The target was an Hpt domain-containing protein from Hyphomicrobiales: MSAVSQQHFVSHPEPVTSLVFDEDHFARQTFGDFGLQQEIIALFLAQVDDARKALAAPMTTTAWRFMTHTLKGSAGAVGALRLAELAAGWELAGSPKDADMRLAILQQFESETAAFAAAARLYRN

The starting binder was a nanobody, numbered sequentially along its chain: QVQLVESGGGLVQAGGSLRLSCAASGFTGPIFVMAWYRQAPGKEREWVAAIVMASGTPKYADSVKGRFTISRDNAKNTVYLQMNSLKPEDTAVYYCYVFADGSYWGQGTQVTVSA

Folding the sequences together gives this model.
């Protein structure tokens, strides 16, 4: 369970206790199989890109819950703990009320995605 | 409690088709990825195709692009591999793989393509 106390939709950093990329977890789950690791990271980044595109427009409550719930699960599985924490908070908070909130969520998501991609660079390509 | 049930393997002549299935059960949360790997005699296991269960986005190894199609039924946690234009070099044990709260491997199903 994350130690982060509250999710906010403003675009400034929040204290986050989770790792950007828990590489030890990822290694254990993939048995150190580098080929498998590369494929899983590629597939995760593709899902993240799909979520980023979906965030560019309003979403129904059903679509929001599906996207945030599945993203939370996949991020946790690969060890992208900050992204998992964000998705968990979004799931609890519900879809953004207006375009300003959605833009703030998108900016935060893009920032954390970039951090994860940098941390996982050894498994890319 | 987790089970992966594979089916659809068999013997087929070159140029023929087979359809593999893998049904996953016992997971309490969403499955991230389902995939197929294969291992031919005397060779290392190699990735064949994978699919993101939430979006249906597929990915293929170069050796099977255009001949194999992976698809899924997310509601049933089931993945399919349609294998067309089969070649003798496609002969292998095909393994279902699931990445979720961990990694899970099926028992494998034999595919044999005769010349």
């Amino acid at each position: 369970m994350s130690a982060v106390s509250q999710q906010h939709f403003v675009s400034h950093p929040e204290p986050v206790t989770s790792l950007v990329f828990d590489e030890d977890h990822f290694a254990r789950q993939t048995f150190g199989d580098f080929g498998l690791q590369q494929e899983i990271i590629a597939l995760f980044l593709a899902q993240v890109d799909d979520a980023r595109k979906a965030l560019a427009a309003p979403m129904t409550t059903t679509a929001w819950r599906f996207m945030t719930h599945t993203l939370k699960g996949s991020a946790g599985a690969v060890g992208a703990l900050r992204l998992a924490e964000l998705a968990a908070g979004w799931e609890l908070a519900g879809s953004p009320k207006d375009a300003d909130m959605r833009l703030a969520i998108l900016q935060q998501f893009e920032s954390e995605t970039a951090a994860f991609a940098a941390a996982a660079r050894l498994y890319r390509n | 409690q987790v089970q992966l049930v594979e089916s659809g393997g068999g013997l087929v002549q070159a140029g023929g088709s087979l359809r593999l299935s893998c049904a996953a059960s016992g997971f309490t949360g969403p499955i991230f990825v389902m995939a197929w790997y294969r291992q031919a005699p005397g060779k290392e296991r190699e990735w064949v195709a994978a699919i993101v269960m939430a979006s249906g986005t597929p990915k293929y190894a170069d050796s099977v692009k255009g001949r194999f199609t992976i698809s899924r039924d997310n509601a049933k946690n089931t993945v399919y591999l349609q294998m067309n234009s089969l070649k003798p070099e496609d002969t292998a044990v095909y393994y279902c793989y699931v990445f979720a709260d961990g990694s899970y491997w099926g028992q494998g199903t034999q595919v044999t393509v005769s010349a």

The site was mostly helical, with hydrophobic target residues such as Leu36, Ile40, Leu43, Phe44 and Val78 alongside polar Gln29 and Glu39. All structures and outcomes here were computed, not measured. Edits are to the binder, and the residues they touch are the target's. Each variant was compared with the baseline, the best design so far.

The first variant changed Phe32 to Leu in CDR1 and Val52 to Ser in CDR2. Both old residues touched Leu43 and Gln47, and Phe32 also reached Phe44, Ser74 and Val78. The target was predicted to be bound less well. No reliable pose emerged, perhaps because both edits removed hydrophobic bulk.

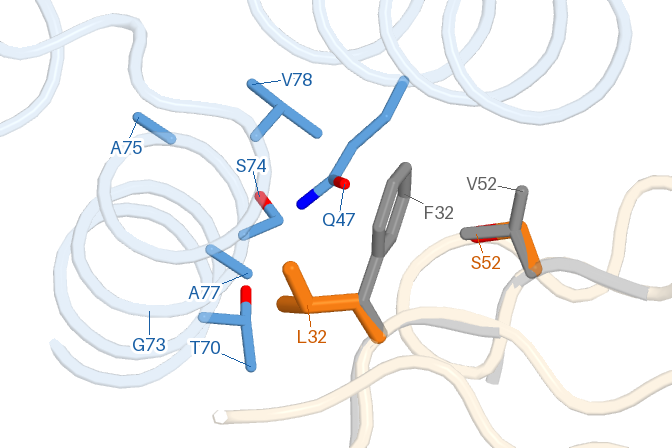
Phe32 to Leu and Val52 to Ser near target Gln47, Ser74 and Val78, with old side chains gray, new ones orange and target residues blue. In every panel, a dashed line is a polar contact in that particular model; the text counts only contacts that most of the models share.

In CDR3, Ala100 to Ile came with Ser103 to Tyr. Ala100 grazed Ala77, while Ser103 hydrogen-bonded to Gln29's backbone and lay against Phe31. The edits decreased predicted affinity. The binder could not be placed confidently, and either larger side chain may have crowded the interface.

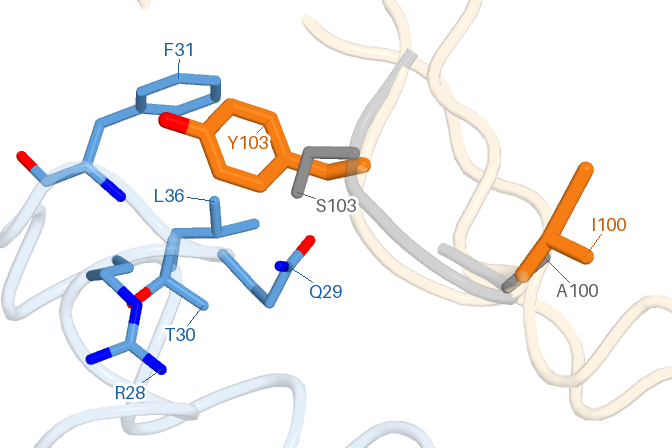
Ser103 to Tyr and Ala100 to Ile, with target Gln29 and Phe31.

Ser55 to Thr in CDR2 was paired with Phe99 to His in CDR3. Ser55 brushed Asp50, and Phe99 rested on Gln29, Thr30, Ile40, Ala77 and Val78. This was likely a large setback. The pose was uncertain, possibly because polar histidine suited that largely hydrophobic patch poorly.

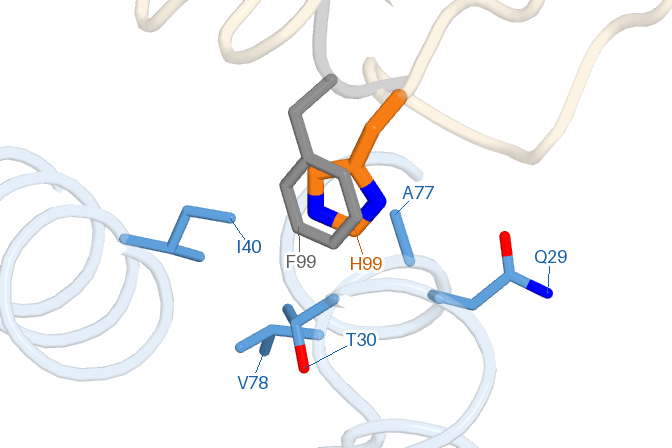
Phe99 to His, with target Ile40, Ala77 and Val78.

Thr57 to Ser altered a CDR2 residue that hydrogen-bonded to Asp50. Computed affinity turned out about the same, so the baseline stayed. Serine only grazed Asp50, suggesting that the bond contributed little.

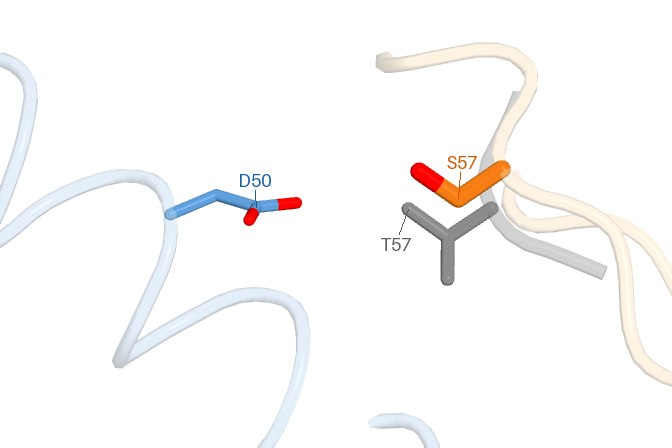
Thr57 to Ser, with target Asp50.

Phe99 to Leu replaced the ring lying between Gln29 and Val78. The variant was predicted to bind better and became the baseline. Leucine kept Gln29, Ile40 and Ala77. Binder Tyr37 and Tyr97 gained hydrogen bonds to Asp33 and Gln29's backbone, and Phe32 reached Ala77, while Pro30, Val33 and Ala54 lost some packing. A smaller, still hydrophobic side chain may have let the binder settle better.

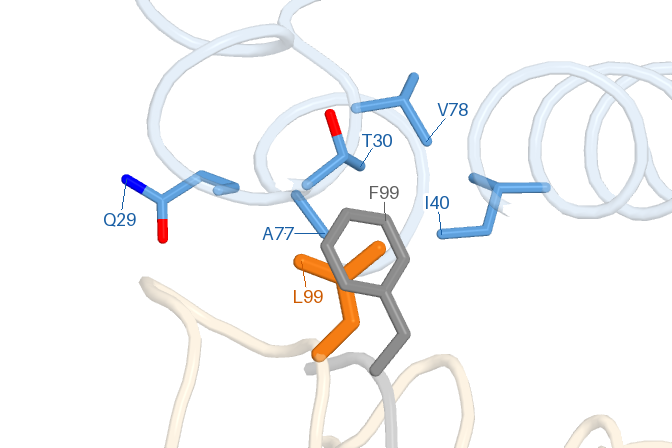
Phe99 to Leu, with target Gln29, Ile40 and Ala77.

Val52 to Thr put a hydroxyl on a residue packed against Leu43. The edit barely altered predicted affinity and was not kept. Threonine, shaped much like valine, preserved the contact, and binder Tyr37 gained packing against Asp33.

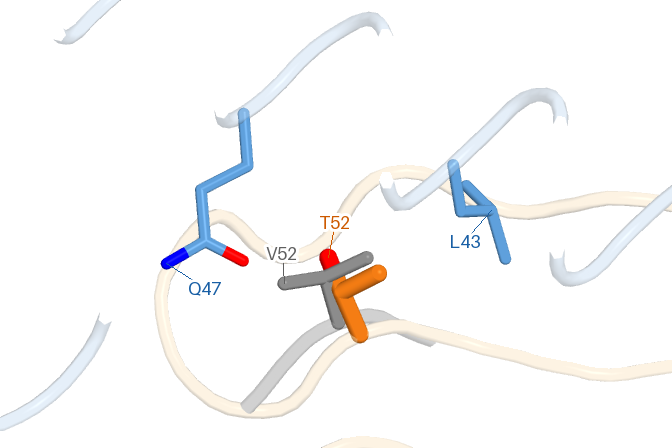
Val52 to Thr, with target Leu43 and Gln47.

Pro30 to Thr in CDR1 accompanied Ser103 to Asn. Pro30 lay against His69, and Ser103 hydrogen-bonded to Gln29 and touched Phe31. The pair was likely a setback. The pose shifted, Thr30 had no stable partner, Asn103 merely packed against Gln29, and binder Tyr37 lost its bond to Asp33. Those losses probably outweighed new packing between binder Val33 and Ile40.

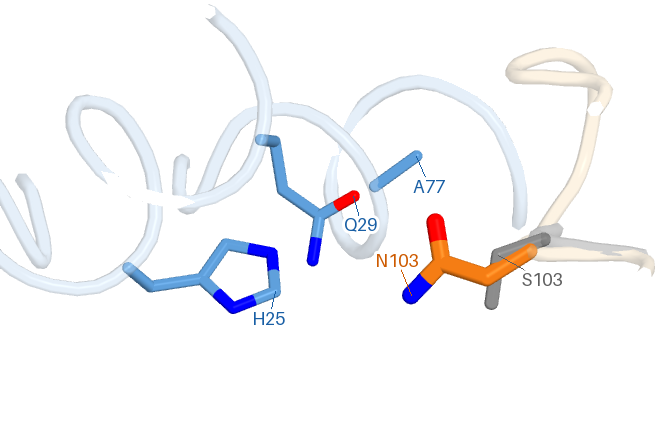
Ser103 to Asn, with target His25, Gln29 and Ala77.

Pro30 to Ser and Ala100 to Phe changed the residues touching His69 and, lightly, Ala77. Modelled affinity came out lower. Ser30 skimmed Phe66, and Phe100 made only glancing contacts. Binder Tyr37 lost its bond to Asp33 and binder Lys59 its salt bridge to Glu39, suggesting a disturbed fit.

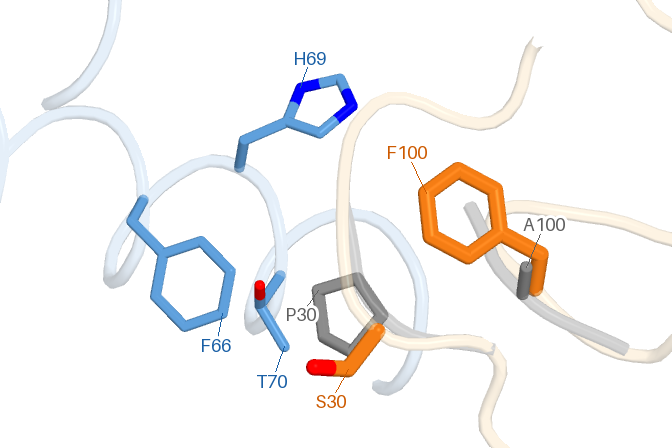
Pro30 to Ser and Ala100 to Phe, with target Phe66, His69 and Thr70.

Ser55 to Gly was combined with Gly102 to Asp in CDR3. Ser55 had no consistent partner, and Gly102 brushed Gln29. The target was predicted to be bound better, and both edits entered the baseline. Asp102 hydrogen-bonded to Gln29, a plausible source of the gain, although Gly55, still without a partner, could have helped through loop shape.

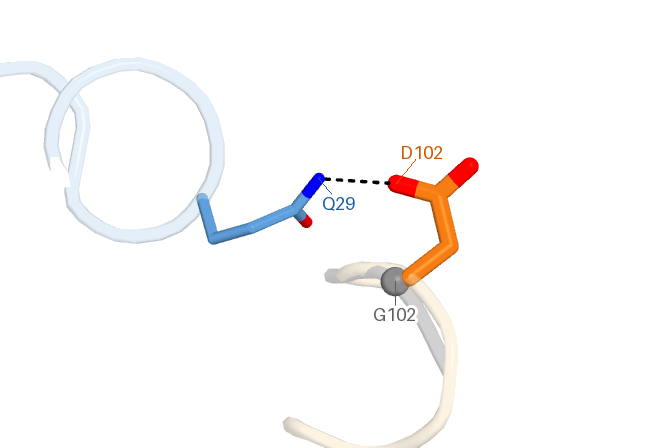
Gly102 to Asp, with target Gln29.

Phe32 to Ser and Val33 to Pro altered adjacent CDR1 residues. Phe32 covered Leu43, Phe44, Ser74, Ala77 and Val78, while Val33 grazed Leu43. The edits sharply decreased predicted affinity. No dependable pose remained, perhaps because serine left the hydrophobic patch uncovered or proline distorted the backbone.

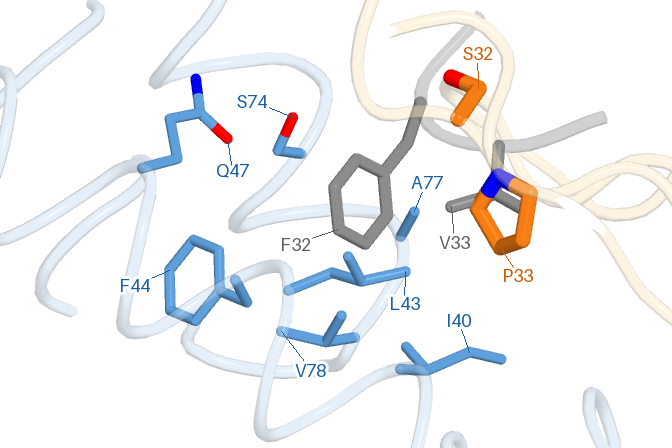
Phe32 to Ser and Val33 to Pro, with target Leu43, Phe44 and Val78.

Ala54 to Leu enlarged a CDR2 residue resting on Thr70. This was likely a major setback. Leucine still touched Thr70, but binder Pro30 left His69 and the Lys59 salt bridge broke. The extra bulk may have nudged the binder out of place.

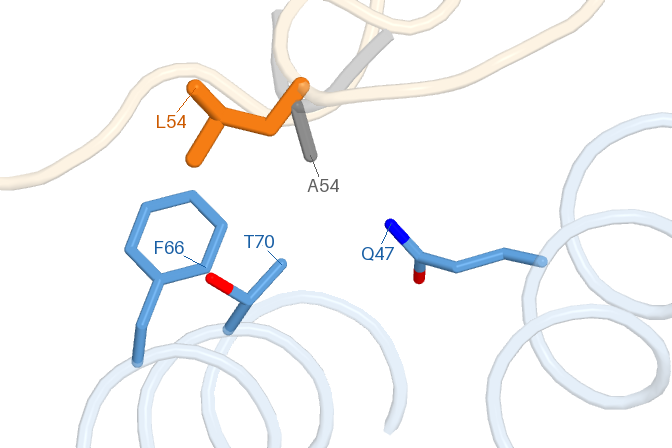
Ala54 to Leu, with target Gln47, Phe66 and Thr70.

Ser103 to Arg replaced a residue bonded to Gln29 through both backbone and side chain. Computed affinity turned out far lower. Arginine kept the backbone bond and reached Arg28's backbone, but the side-chain bond to Gln29 disappeared. A long, positive residue probably fitted poorly beside the target's own arginine.

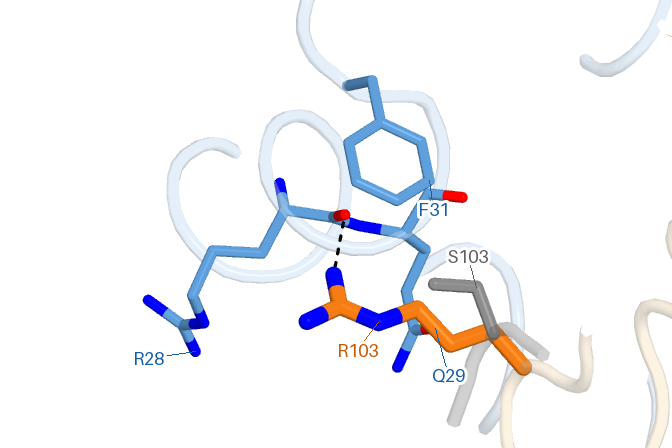
Ser103 to Arg, with target Arg28, Gln29 and Phe31.

Tyr97 to His and Asp101 to Leu both fell in CDR3. Tyr97 bonded to Gln29's backbone and packed against Phe31 and Leu36, while Asp101 skimmed His25. The variant was predicted to bind much less well. Leu101 met Gly76, but His97 only grazed Gln29, and binder Ser103 and Lys59 lost bonds to Gln29 and Glu39. Histidine may have been too short to replace tyrosine.

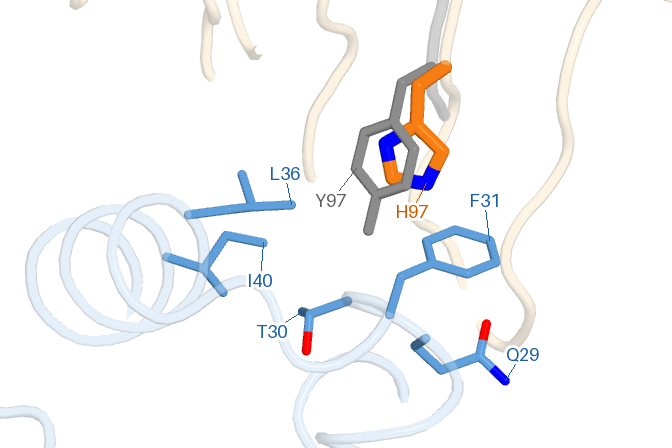
Tyr97 to His, with target Gln29, Phe31 and Leu36.

Val33 to Gly and Ala54 to Ile changed residues that brushed Leu43 and rested on Thr70, respectively. They greatly reduced predicted affinity. The binder's placement was unresolved. Crowding at 54 would fit the earlier leucine result, though glycine may also have loosened CDR1.

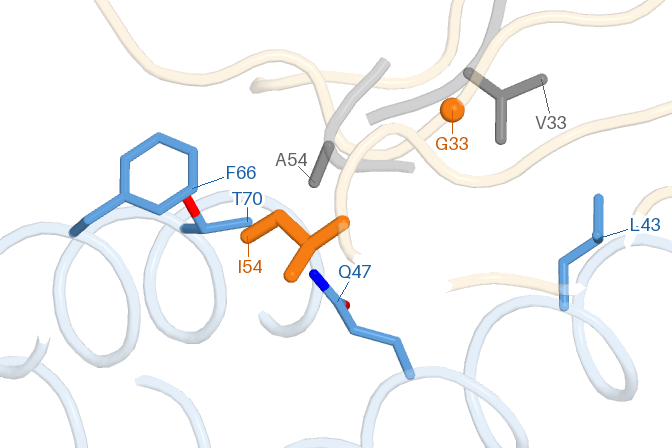
Ala54 to Ile and Val33 to Gly, with target Leu43, Phe66 and Thr70.

Thr57 to Ser returned alongside Asp102 to Glu. Thr57 now grazed Leu43, and Asp102 bonded to Gln29. The pair was likely an improvement and became the baseline. Both new residues touched those partners only lightly, binder Ser103 regained packing on Phe31, and the Lys59 salt bridge vanished. These contacts did not clearly explain the gain.

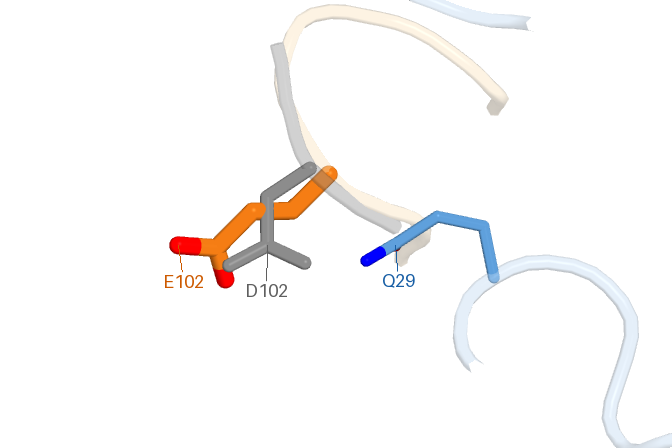
Asp102 to Glu, with target Gln29.

Asp101 to Ser and Glu102 to Gln neutralized residues that skimmed His25 and Gln29, respectively. Modelled affinity came out lower. The light contacts persisted, so the lost negative charge may have mattered at longer range.

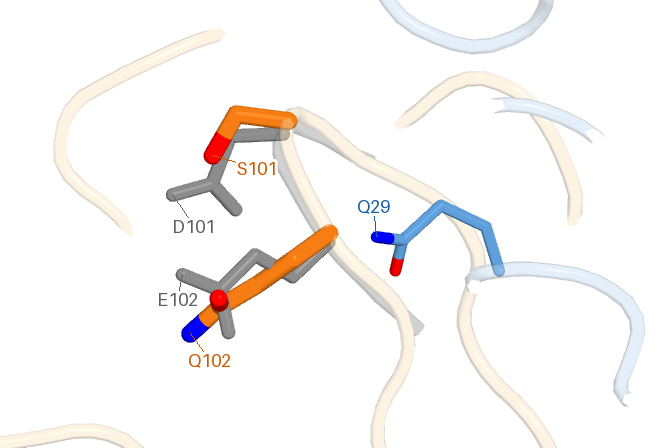
Asp101 to Ser and Glu102 to Gln, with target Gln29.

Ala54 to Tyr was paired with Lys59 to Val in CDR2. Ala54 brushed Gln47 and Thr70, and Lys59 lay against Leu43. The target was predicted to be bound less well. Tyr54 packed against Phe66 and Thr70 and made a backbone hydrogen bond to Gln47, while Val59 touched Glu39 and Leu43. Despite the added contacts, bulk at 54 or the lost lysine may have been costly.

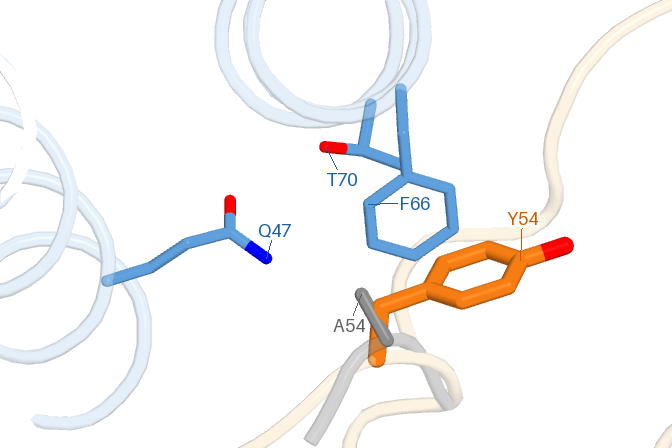
Ala54 to Tyr, with target Gln47, Phe66 and Thr70.

Pro30 to Ala and Ala54 to Leu changed the residue on His69 and the one grazing Gln47 and Thr70. Together they markedly decreased predicted affinity. Ala30 had no lasting contact, while Leu54 packed against Phe66 and Thr70. Leucine alone had fared similarly, so the cost of losing proline remained unclear.

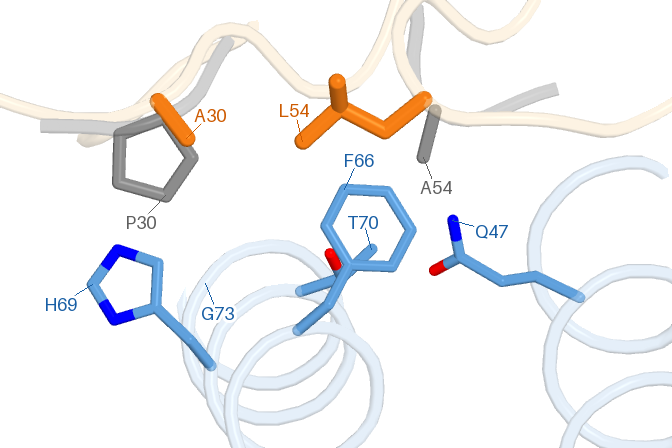
Ala54 to Leu and Pro30 to Ala, with target Phe66, His69 and Thr70.

The best design carried Ser55 to Gly, Thr57 to Ser, Phe99 to Leu and Gly102 to Glu. It had a confidently modelled interface and was predicted to bind far better than the start: QVQLVESGGGLVQAGGSLRLSCAASGFTGPIFVMAWYRQAPGKEREWVAAIVMAGGSPKYADSVKGRFTISRDNAKNTVYLQMNSLKPEDTAVYYCYVLADESYWGQGTQVTVSA

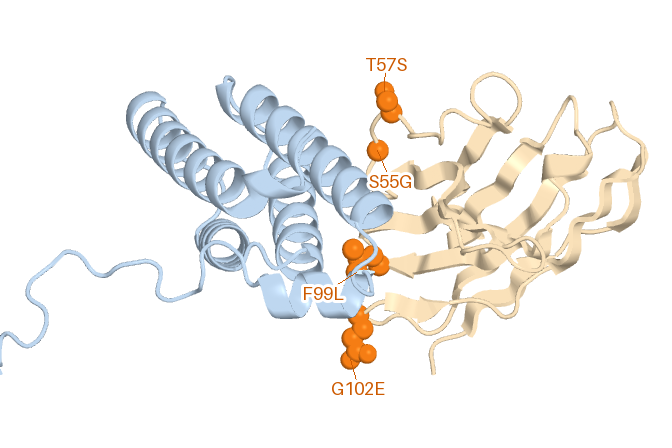
The final complex, with the target pale blue, the binder pale orange and side chains that differ from the start as orange spheres.

The predictions favored hydrophobic cover for the target's helices, with binder Phe32 on Phe44 and Val78, leucine rather than phenylalanine at 99 on Ile40 and Ala77, and valine or threonine at 52 on Leu43. Around target Gln29 and Phe31, they favored Tyr97 and a small, hydrogen-bonding Ser103, probably helped by an acidic residue at 102. Binder Pro30 on His69, Tyr37 on Asp33 and Leu36, Trp47 on Glu39 and Trp105 on Phe31 also supported the final interface, whereas the Lys59 salt bridge appeared dispensable.

The clearest things to avoid were leucine at 54 and arginine at 103, each predicted to be very costly alone. Other bulky residues at 54, 100 or 103, histidine at 97 or 99, and replacements for Pro30 or Phe32 were also disfavored, but only in paired edits, so their individual effects remained uncertain.